# Side-chain replacements in a nanobody against a Hymenobacter monooxygenase

The target is an antibiotic biosynthesis monooxygenase from Hymenobacter.

Target sequence: MKEDPRICLTVHYWAQSGRSAEVIAFLRMVALGNAQEPGMLDFQVYQAECDPHRILVYEVFVDQAGLDAHRASDHYDTYVRGGVFPLLRERTVEAYRPAFYQP

Starting nanobody, numbered sequentially along the chain: QVQLVEYGGGSVQAGGYLRLSCVASGSVSSILIVGWYRQAPGKERELVASILSGGSTYYADSVKGRFTISRDNAKNTVYLQMNSLKPEDTAVYYCAAAVFGRPYFSYWGQGTQVTVSS

Modelled complex:
Amino acid sequence: MKEDPRICLTVHYWAQSGRSAEVIAFLRMVALGNAQEPGMLDFQVYQAECDPHRILVYEVFVDQAGLDAHRASDHYDTYVRGGVFPLLRERTVEAYRPAFYQP
Amino acid sequence: QVQLVEYGGGSVQAGGYLRLSCVASGSVSSILIVGWYRQAPGKERELVASILSGGSTYYADSVKGRFTISRDNAKNTVYLQMNSLKPEDTAVYYCAAAVFGRPYFSYWGQGTQVTVSS
Repeated sequence: MKEDPRICLTVHYWAQSGRSAEVIAFLRMVALGNAQEPGMLDFQVYQAECDPHRILVYEVFVDQAGLDAHRASDHYDTYVRGGVFPLLRERTVEAYRPAFYQP
Repeated sequence: QVQLVEYGGGSVQAGGYLRLSCVASGSVSSILIVGWYRQAPGKERELVASILSGGSTYYADSVKGRFTISRDNAKNTVYLQMNSLKPEDTAVYYCAAAVFGRPYFSYWGQGTQVTVSS
């Protein structure tokens, strides 16, 4: 079988005190822009039950070119770099390759 | 409609400093984010700093610790203080605004040249 080229990211955002709703609002704008990206396969945003300031973004790209296009996009520049990042205490990103999918 | 005008560009020697101003007029209450971009010849534009209407800021790694973005809401003006300038900071600097109801940075100034000589 051919190797699966998909790239899965977990992005952890730690919002500054009281700023998580604004972070989520900017991420909604990112999601709207993602509709124009053929290389974006999945984009999901979750808020931690134990700490509302912790936000998980799960992303799946068709390949490295899809991820590169996302990071170079105008909506990423505007709402991730320009909107979300100013509101954060910390952020981390981890990359994964698919292991399997539930049939 | 929002109009943005940049001021304060010029030539300085490496290690010097400049302060850029971005004066906004028109529907200024609709502005969510003001960003400073730069574009060197032959290169893609780069977001170097942004400031939200509430004052929170972001800096690109290439300028963090050297550049400071701030705002004066009474004057509808956003500043970029550029310290410890390096020749690689040479570029045209643009002010840009993202407003409510628009998908991207939709309003741009005409740009101001910054030249840093060694």

All structures and effects described here are inferred from computational predictions, not measured.

## CDR2 and CDR3 against the target's helices

The first round makes the replacement Leu52→Thr in the binder's CDR2, where leucine rests against the target's Phe26, Pro86 and Leu87. The variant ranks far lower and cannot be placed reliably on the target. Threonine is probably too short and polar for this hydrophobic patch. The starting sequence remains the working design.

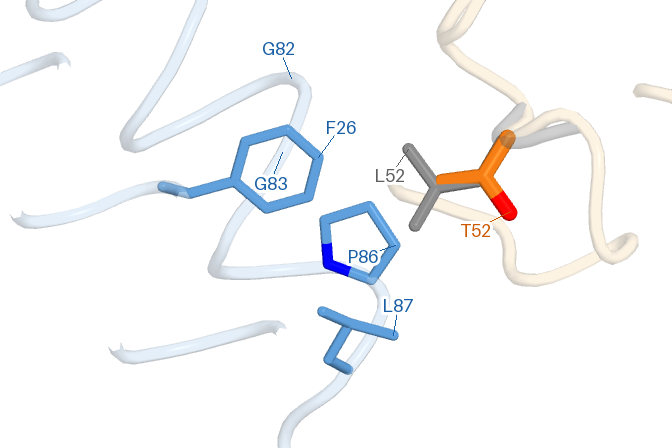
Leu52→Thr overlaid on the earlier pose, with the old side chain gray, the new one orange, and target residues including Phe26, Pro86 and Leu87 blue. The close-ups each come from a single predicted structure, whose polar contacts are dashed; the text follows the consensus of the predictions, so the two can differ.

Next comes Phe105→Tyr in CDR3, where phenylalanine lies against target Thr78 and hydrogen-bonds to it through the binder's backbone. The predicted effect is negative, and the binding arrangement becomes uncertain. The added hydroxyl may be awkward to accommodate.

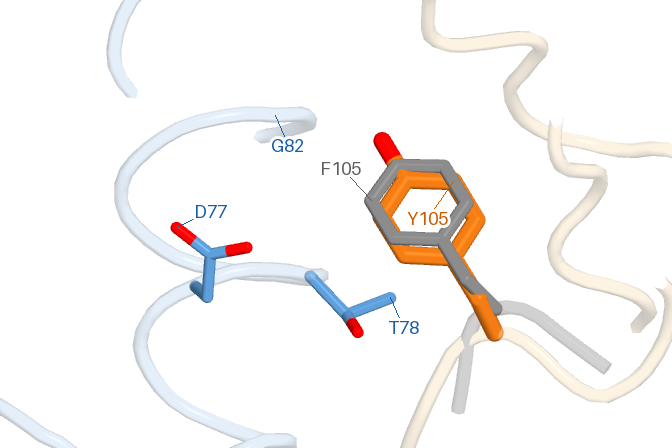
Phe105→Tyr beside target Asp77, Thr78 and Gly82.

Leu52→Trp and Arg102→His together alter the leucine on the hydrophobic patch and a CDR3 residue whose backbone bonds to target Tyr79. The pair is predicted to weaken binding greatly, and no dependable complex emerges. Tryptophan may crowd the patch, though the histidine could also contribute.

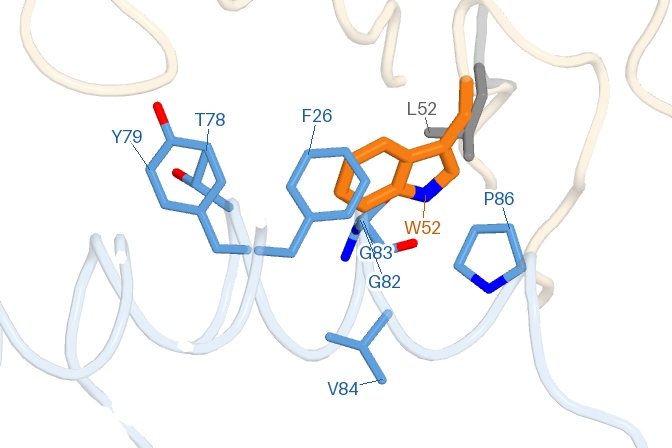
Leu52→Trp overlaid on the earlier pose, near target Phe26, Tyr79 and Pro86.

Another round combines Leu52→Pro with Ile33→Leu in CDR1, where isoleucine contacts the target's Phe26, Thr78, Tyr79 and Gly82. This is a much poorer predicted binder, with no trustworthy placement. Both new residues are nonpolar, which suggests that shape or backbone geometry matters alongside hydrophobicity.

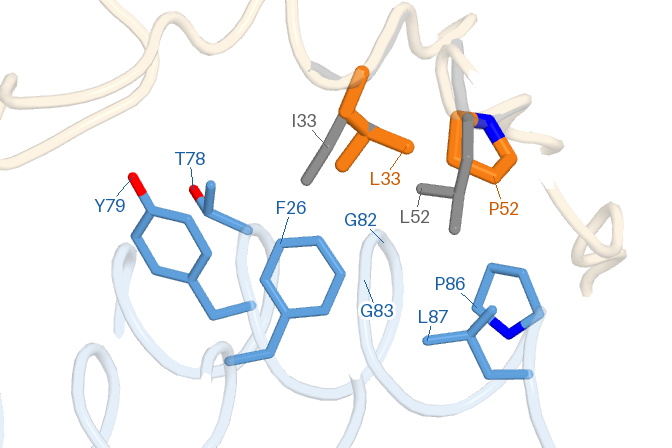
Ile33→Leu and Leu52→Pro overlaid on the earlier pose, near target Phe26, Tyr79 and Pro86.

Tyr104→Gly removes a CDR3 ring that leans on target Asp74. The ranking is essentially unchanged, and the working design keeps its tyrosine. Glycine's backbone bonds to target Tyr79 while binder Ile33 loses contact with that residue, so gains and losses may cancel.

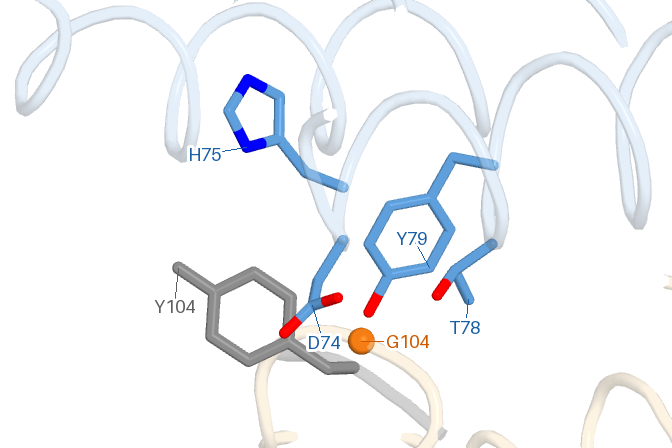
Tyr104→Gly with target Asp74, His75, Thr78 and Tyr79.

## CDR2 around the target's Pro86

Thr57→Leu changes a binder residue that only grazes target Pro86. The replacement is predicted to destabilize the complex severely, leaving its geometry unresolved. So slight an original contact does not explain the result.

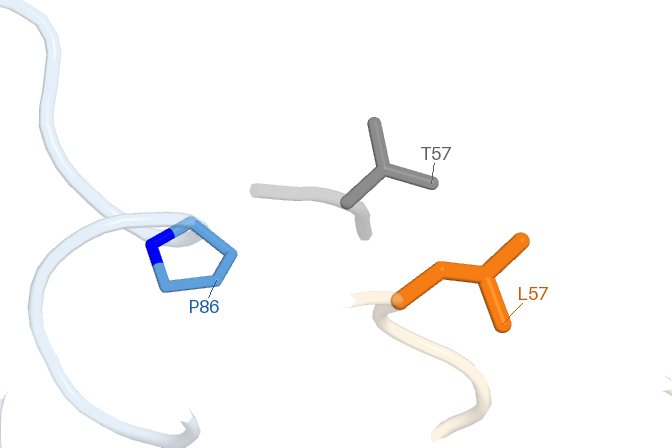
Thr57→Leu beside target Pro86.

In Ser56→His, the outgoing serine hydrogen-bonds to target Arg19 and sits against target Pro86. The variant ranks far lower, without a credible bound structure. A bulky ring plausibly cannot reproduce the small hydroxyl's bond in the same space.

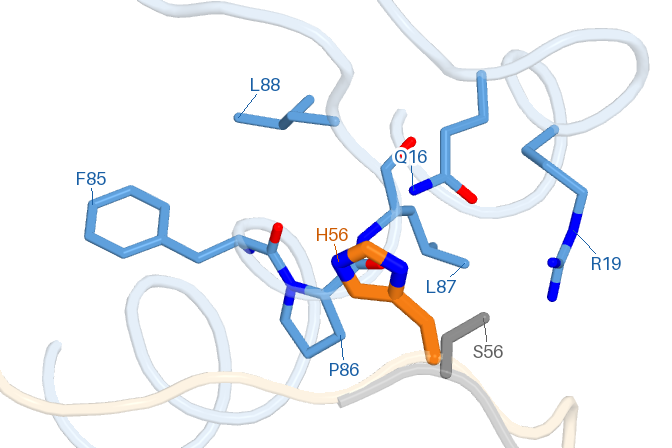
Ser56→His overlaid on the earlier pose, near target Gln16, Arg19 and Pro86.

Leu52→Thr returns alongside Tyr58→Leu, which replaces a ring lying across the target's Arg81, Phe85 and Pro86. The predicted effect is strongly negative, and the nanobody's position is uncertain. Because Leu52→Thr is already very costly alone, this round says little about leucine at position 58.

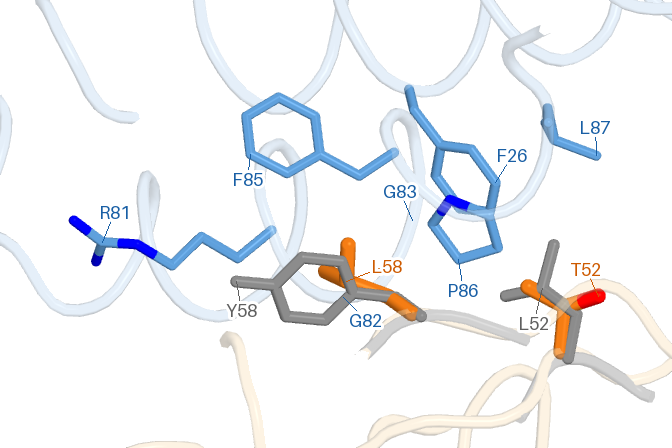
Leu52→Thr and Tyr58→Leu overlaid on the earlier pose, near target Phe26, Arg81, Phe85 and Pro86.

Ser56→Arg and Thr57→Ser change the serine bonded to target Arg19 and its neighbor at the edge of target Pro86. Binding is predicted to weaken sharply, with no reliable placement. Arginine may be too large, as suspected for histidine, and could repel the target's arginine, but neither replacement is tested alone.

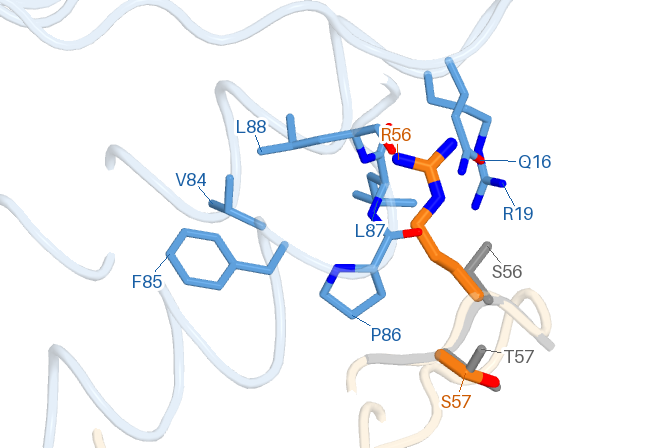
Ser56→Arg and Thr57→Ser overlaid on the earlier pose, near target Gln16, Arg19 and Pro86.

## CDR3 beside the target's Thr78 and Tyr79

The next round tries Pro103→Leu, at a binder proline that merely brushes target Tyr79. The variant ranks far higher and becomes the working design. Leucine reaches target Leu32, probably adding hydrophobic burial where proline offers little. Releasing proline's backbone constraint may also help the loop settle.

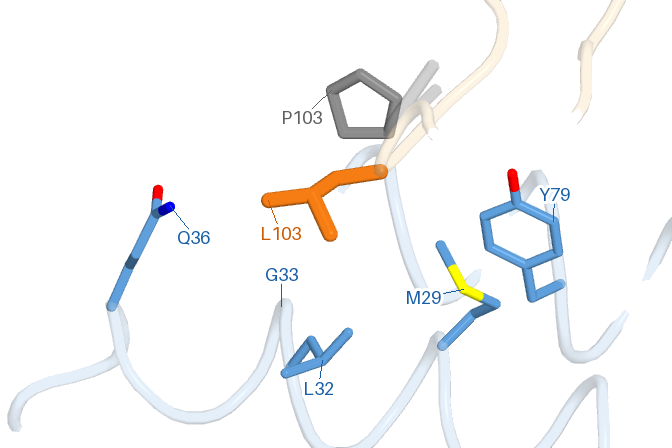
Pro103→Leu with target Met29, Leu32, Gln36 and Tyr79.

With Leu103 in the binder, Tyr104→Gly again removes the ring touching target Asp74. This time the result is a poorer predicted binder. As before, glycine bonds to target Tyr79 and binder Ile33 loses that contact, but now Leu103 also shifts from target Leu32 to Tyr79. Glycine's flexibility may cost the loop its newly gained packing, showing how a replacement can depend on its neighbors.

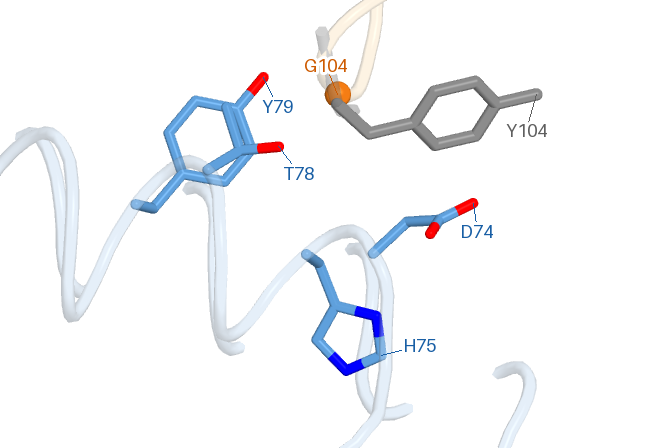
Tyr104→Gly near target Asp74, His75, Thr78 and Tyr79.

Phe105→Trp enlarges the binder's ring on target Thr78. It is predicted to destabilize the complex greatly. Yet tryptophan keeps the old contacts, adds a hydrogen bond to Thr78 and touches target Asp77. These contacts do not explain the drop, and they show that extra interactions need not improve a design.

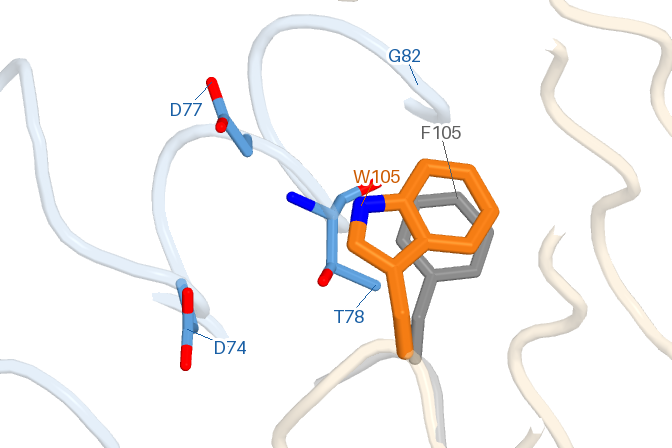
Phe105→Trp beside target Asp74, Asp77 and Thr78.

## Along the target from Asp74 to Pro86

Ser50→Gly and Tyr58→Glu replace two CDR2 residues: a serine that touches target Gly82 and bonds to its backbone, and the ring over target Arg81, Phe85 and Pro86. The pair ranks far lower and yields no convincing complex. Losing both the hydroxyl and the aromatic surface probably outweighs any attraction between glutamate and the target's arginine.

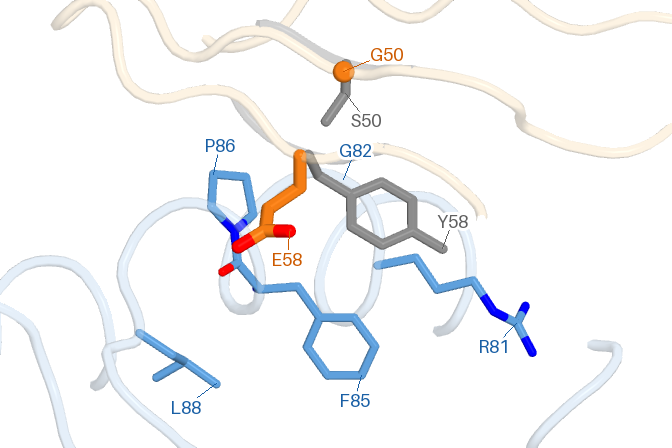
Ser50→Gly and Tyr58→Glu overlaid on the earlier pose, near target Arg81, Gly82, Phe85 and Pro86.

Tyr104→Ser puts a small polar residue in place of the ring against target Asp74. The predicted effect is positive, and Ser104 joins Leu103 in the working design. Serine still touches Asp74, so the ring appears dispensable. Unlike glycine, it may trim bulk without loosening the loop too much.

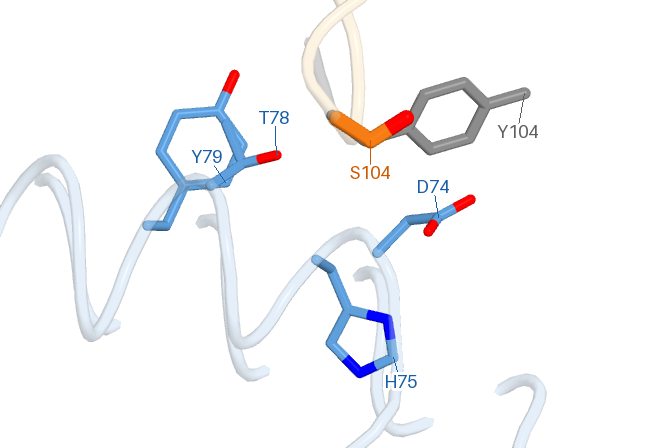
Tyr104→Ser with target Asp74, His75, Thr78 and Tyr79.

Thr57→His and Tyr58→Trp change the residue skimming target Pro86 and the ring spanning target Arg81, Phe85 and Pro86. Together they are predicted to strengthen binding, and both enter the working design. Histidine stays peripheral, tryptophan covers the same residues as tyrosine, and binder Ser50 gains a hydrogen bond to the backbone of target Arg81. The broader ring may fit this surface better, although the gain cannot be assigned to either replacement.

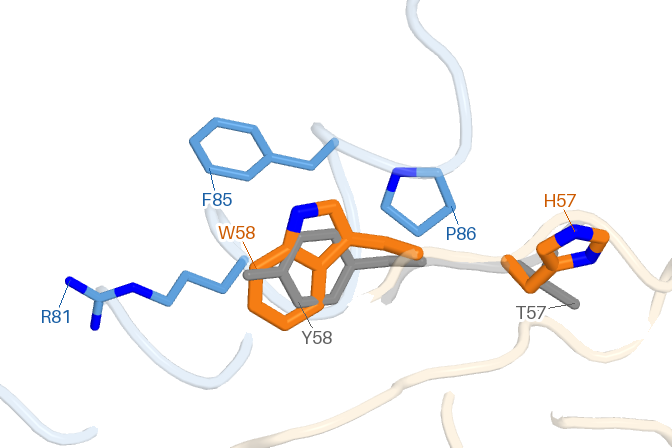
Thr57→His and Tyr58→Trp beside target Arg81, Phe85 and Pro86.

## The CDR3 contact with the target's Thr78

Phe105→Lys exchanges the ring on target Thr78 for a flexible, charged chain. The variant is a far poorer predicted binder whose placement is unreliable. Despite acidic target residues nearby, a positive charge seems no substitute for the ring's packing.

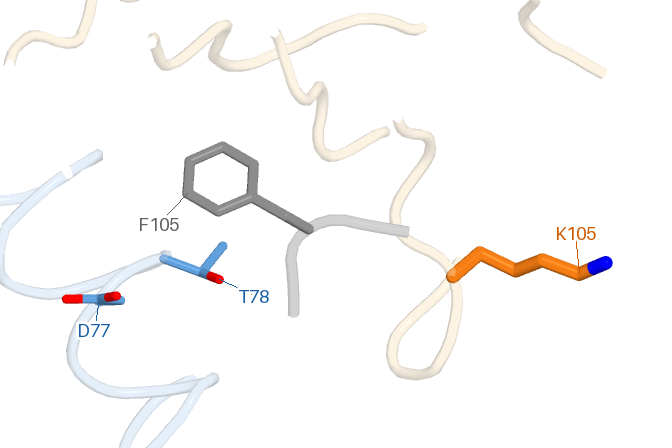
Phe105→Lys overlaid on the earlier pose, near target Asp77 and Thr78.

Leu103→Trp and Phe105→His alter the binder's contacts with target Leu32 and Thr78, respectively. The combination ranks far lower. Tryptophan spreads across the target's Leu32, Gly33, Gln36 and His75, while histidine retains the Thr78 contacts and adds a hydrogen bond there. Elsewhere, hydrogen bonds disappear between binder Tyr37 and target Asp77, and between binder Ser50 and target Arg81. Either replacement might nudge the wider interface out of alignment.

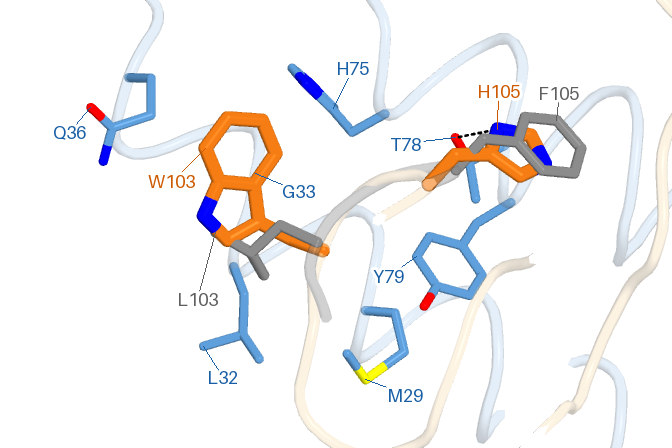
Leu103→Trp and Phe105→His with target Leu32, Gln36, His75 and Thr78.

Phe105→Tyr is tried on the updated working design, again adding a hydroxyl to the ring against target Thr78. It is predicted to weaken binding. The Thr78 contacts survive, but binder Ser50 loses its bond to the backbone of target Gly82. Together with the other variants here, this suggests a preference for phenylalanine's size and nonpolar character.

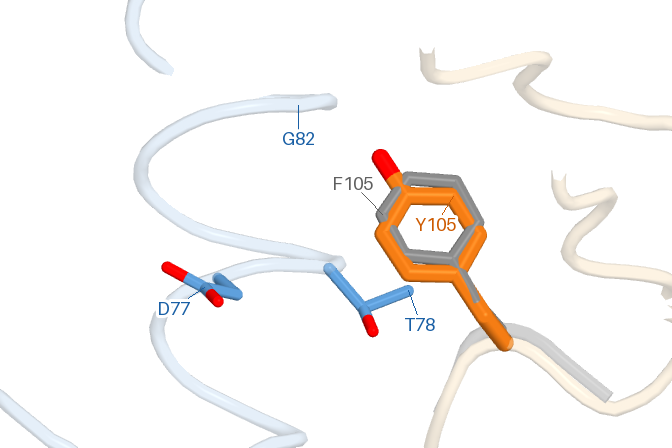
Phe105→Tyr near target Asp77, Thr78 and Gly82.

## The interface as a whole

The best design carries Thr57→His, Tyr58→Trp, Pro103→Leu and Tyr104→Ser. It ranks far higher than the starting nanobody, and its interface is predicted with confidence.

Final sequence: QVQLVEYGGGSVQAGGYLRLSCVASGSVSSILIVGWYRQAPGKERELVASILSGGSHWYADSVKGRFTISRDNAKNTVYLQMNSLKPEDTAVYYCAAAVFGRLSFSYWGQGTQVTVSS

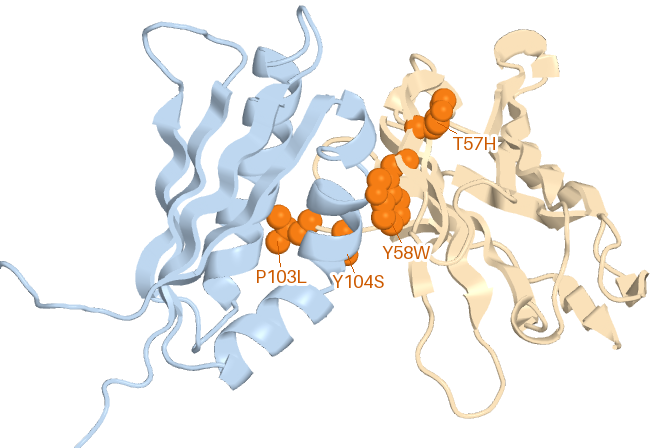
The final complex, with the target pale blue, the binder pale orange, and side chains that differ from the start as orange spheres.

The predictions favor closely fitted nonpolar side chains on the binder: Leu52 on the target's Phe26, Pro86 and Leu87, Leu103 reaching target Leu32, and Phe105 against target Thr78. They also favor an aromatic ring at binder position 58, best as tryptophan paired with His57, and small polar serines at 56 and 104, facing target Arg19 and Asp74.

The best design retains Ile33, Ser50 and Arg102, whose individual importance is unresolved because they change only in pairs. Its framework supplies a hydrogen bond from Tyr37 to target Asp77, a salt bridge from Arg45 to target Asp74, and Leu47 packing against target Asp77 and Arg81, all untested.

The predictions disfavor replacing the binder's Leu52 or Phe105, adding bulk at 56, and placing leucine at 57 or glycine at 104 beside Leu103. Above all, they favor reaching the target's Leu32 while preserving the existing fit from its Asp74 to Leu87.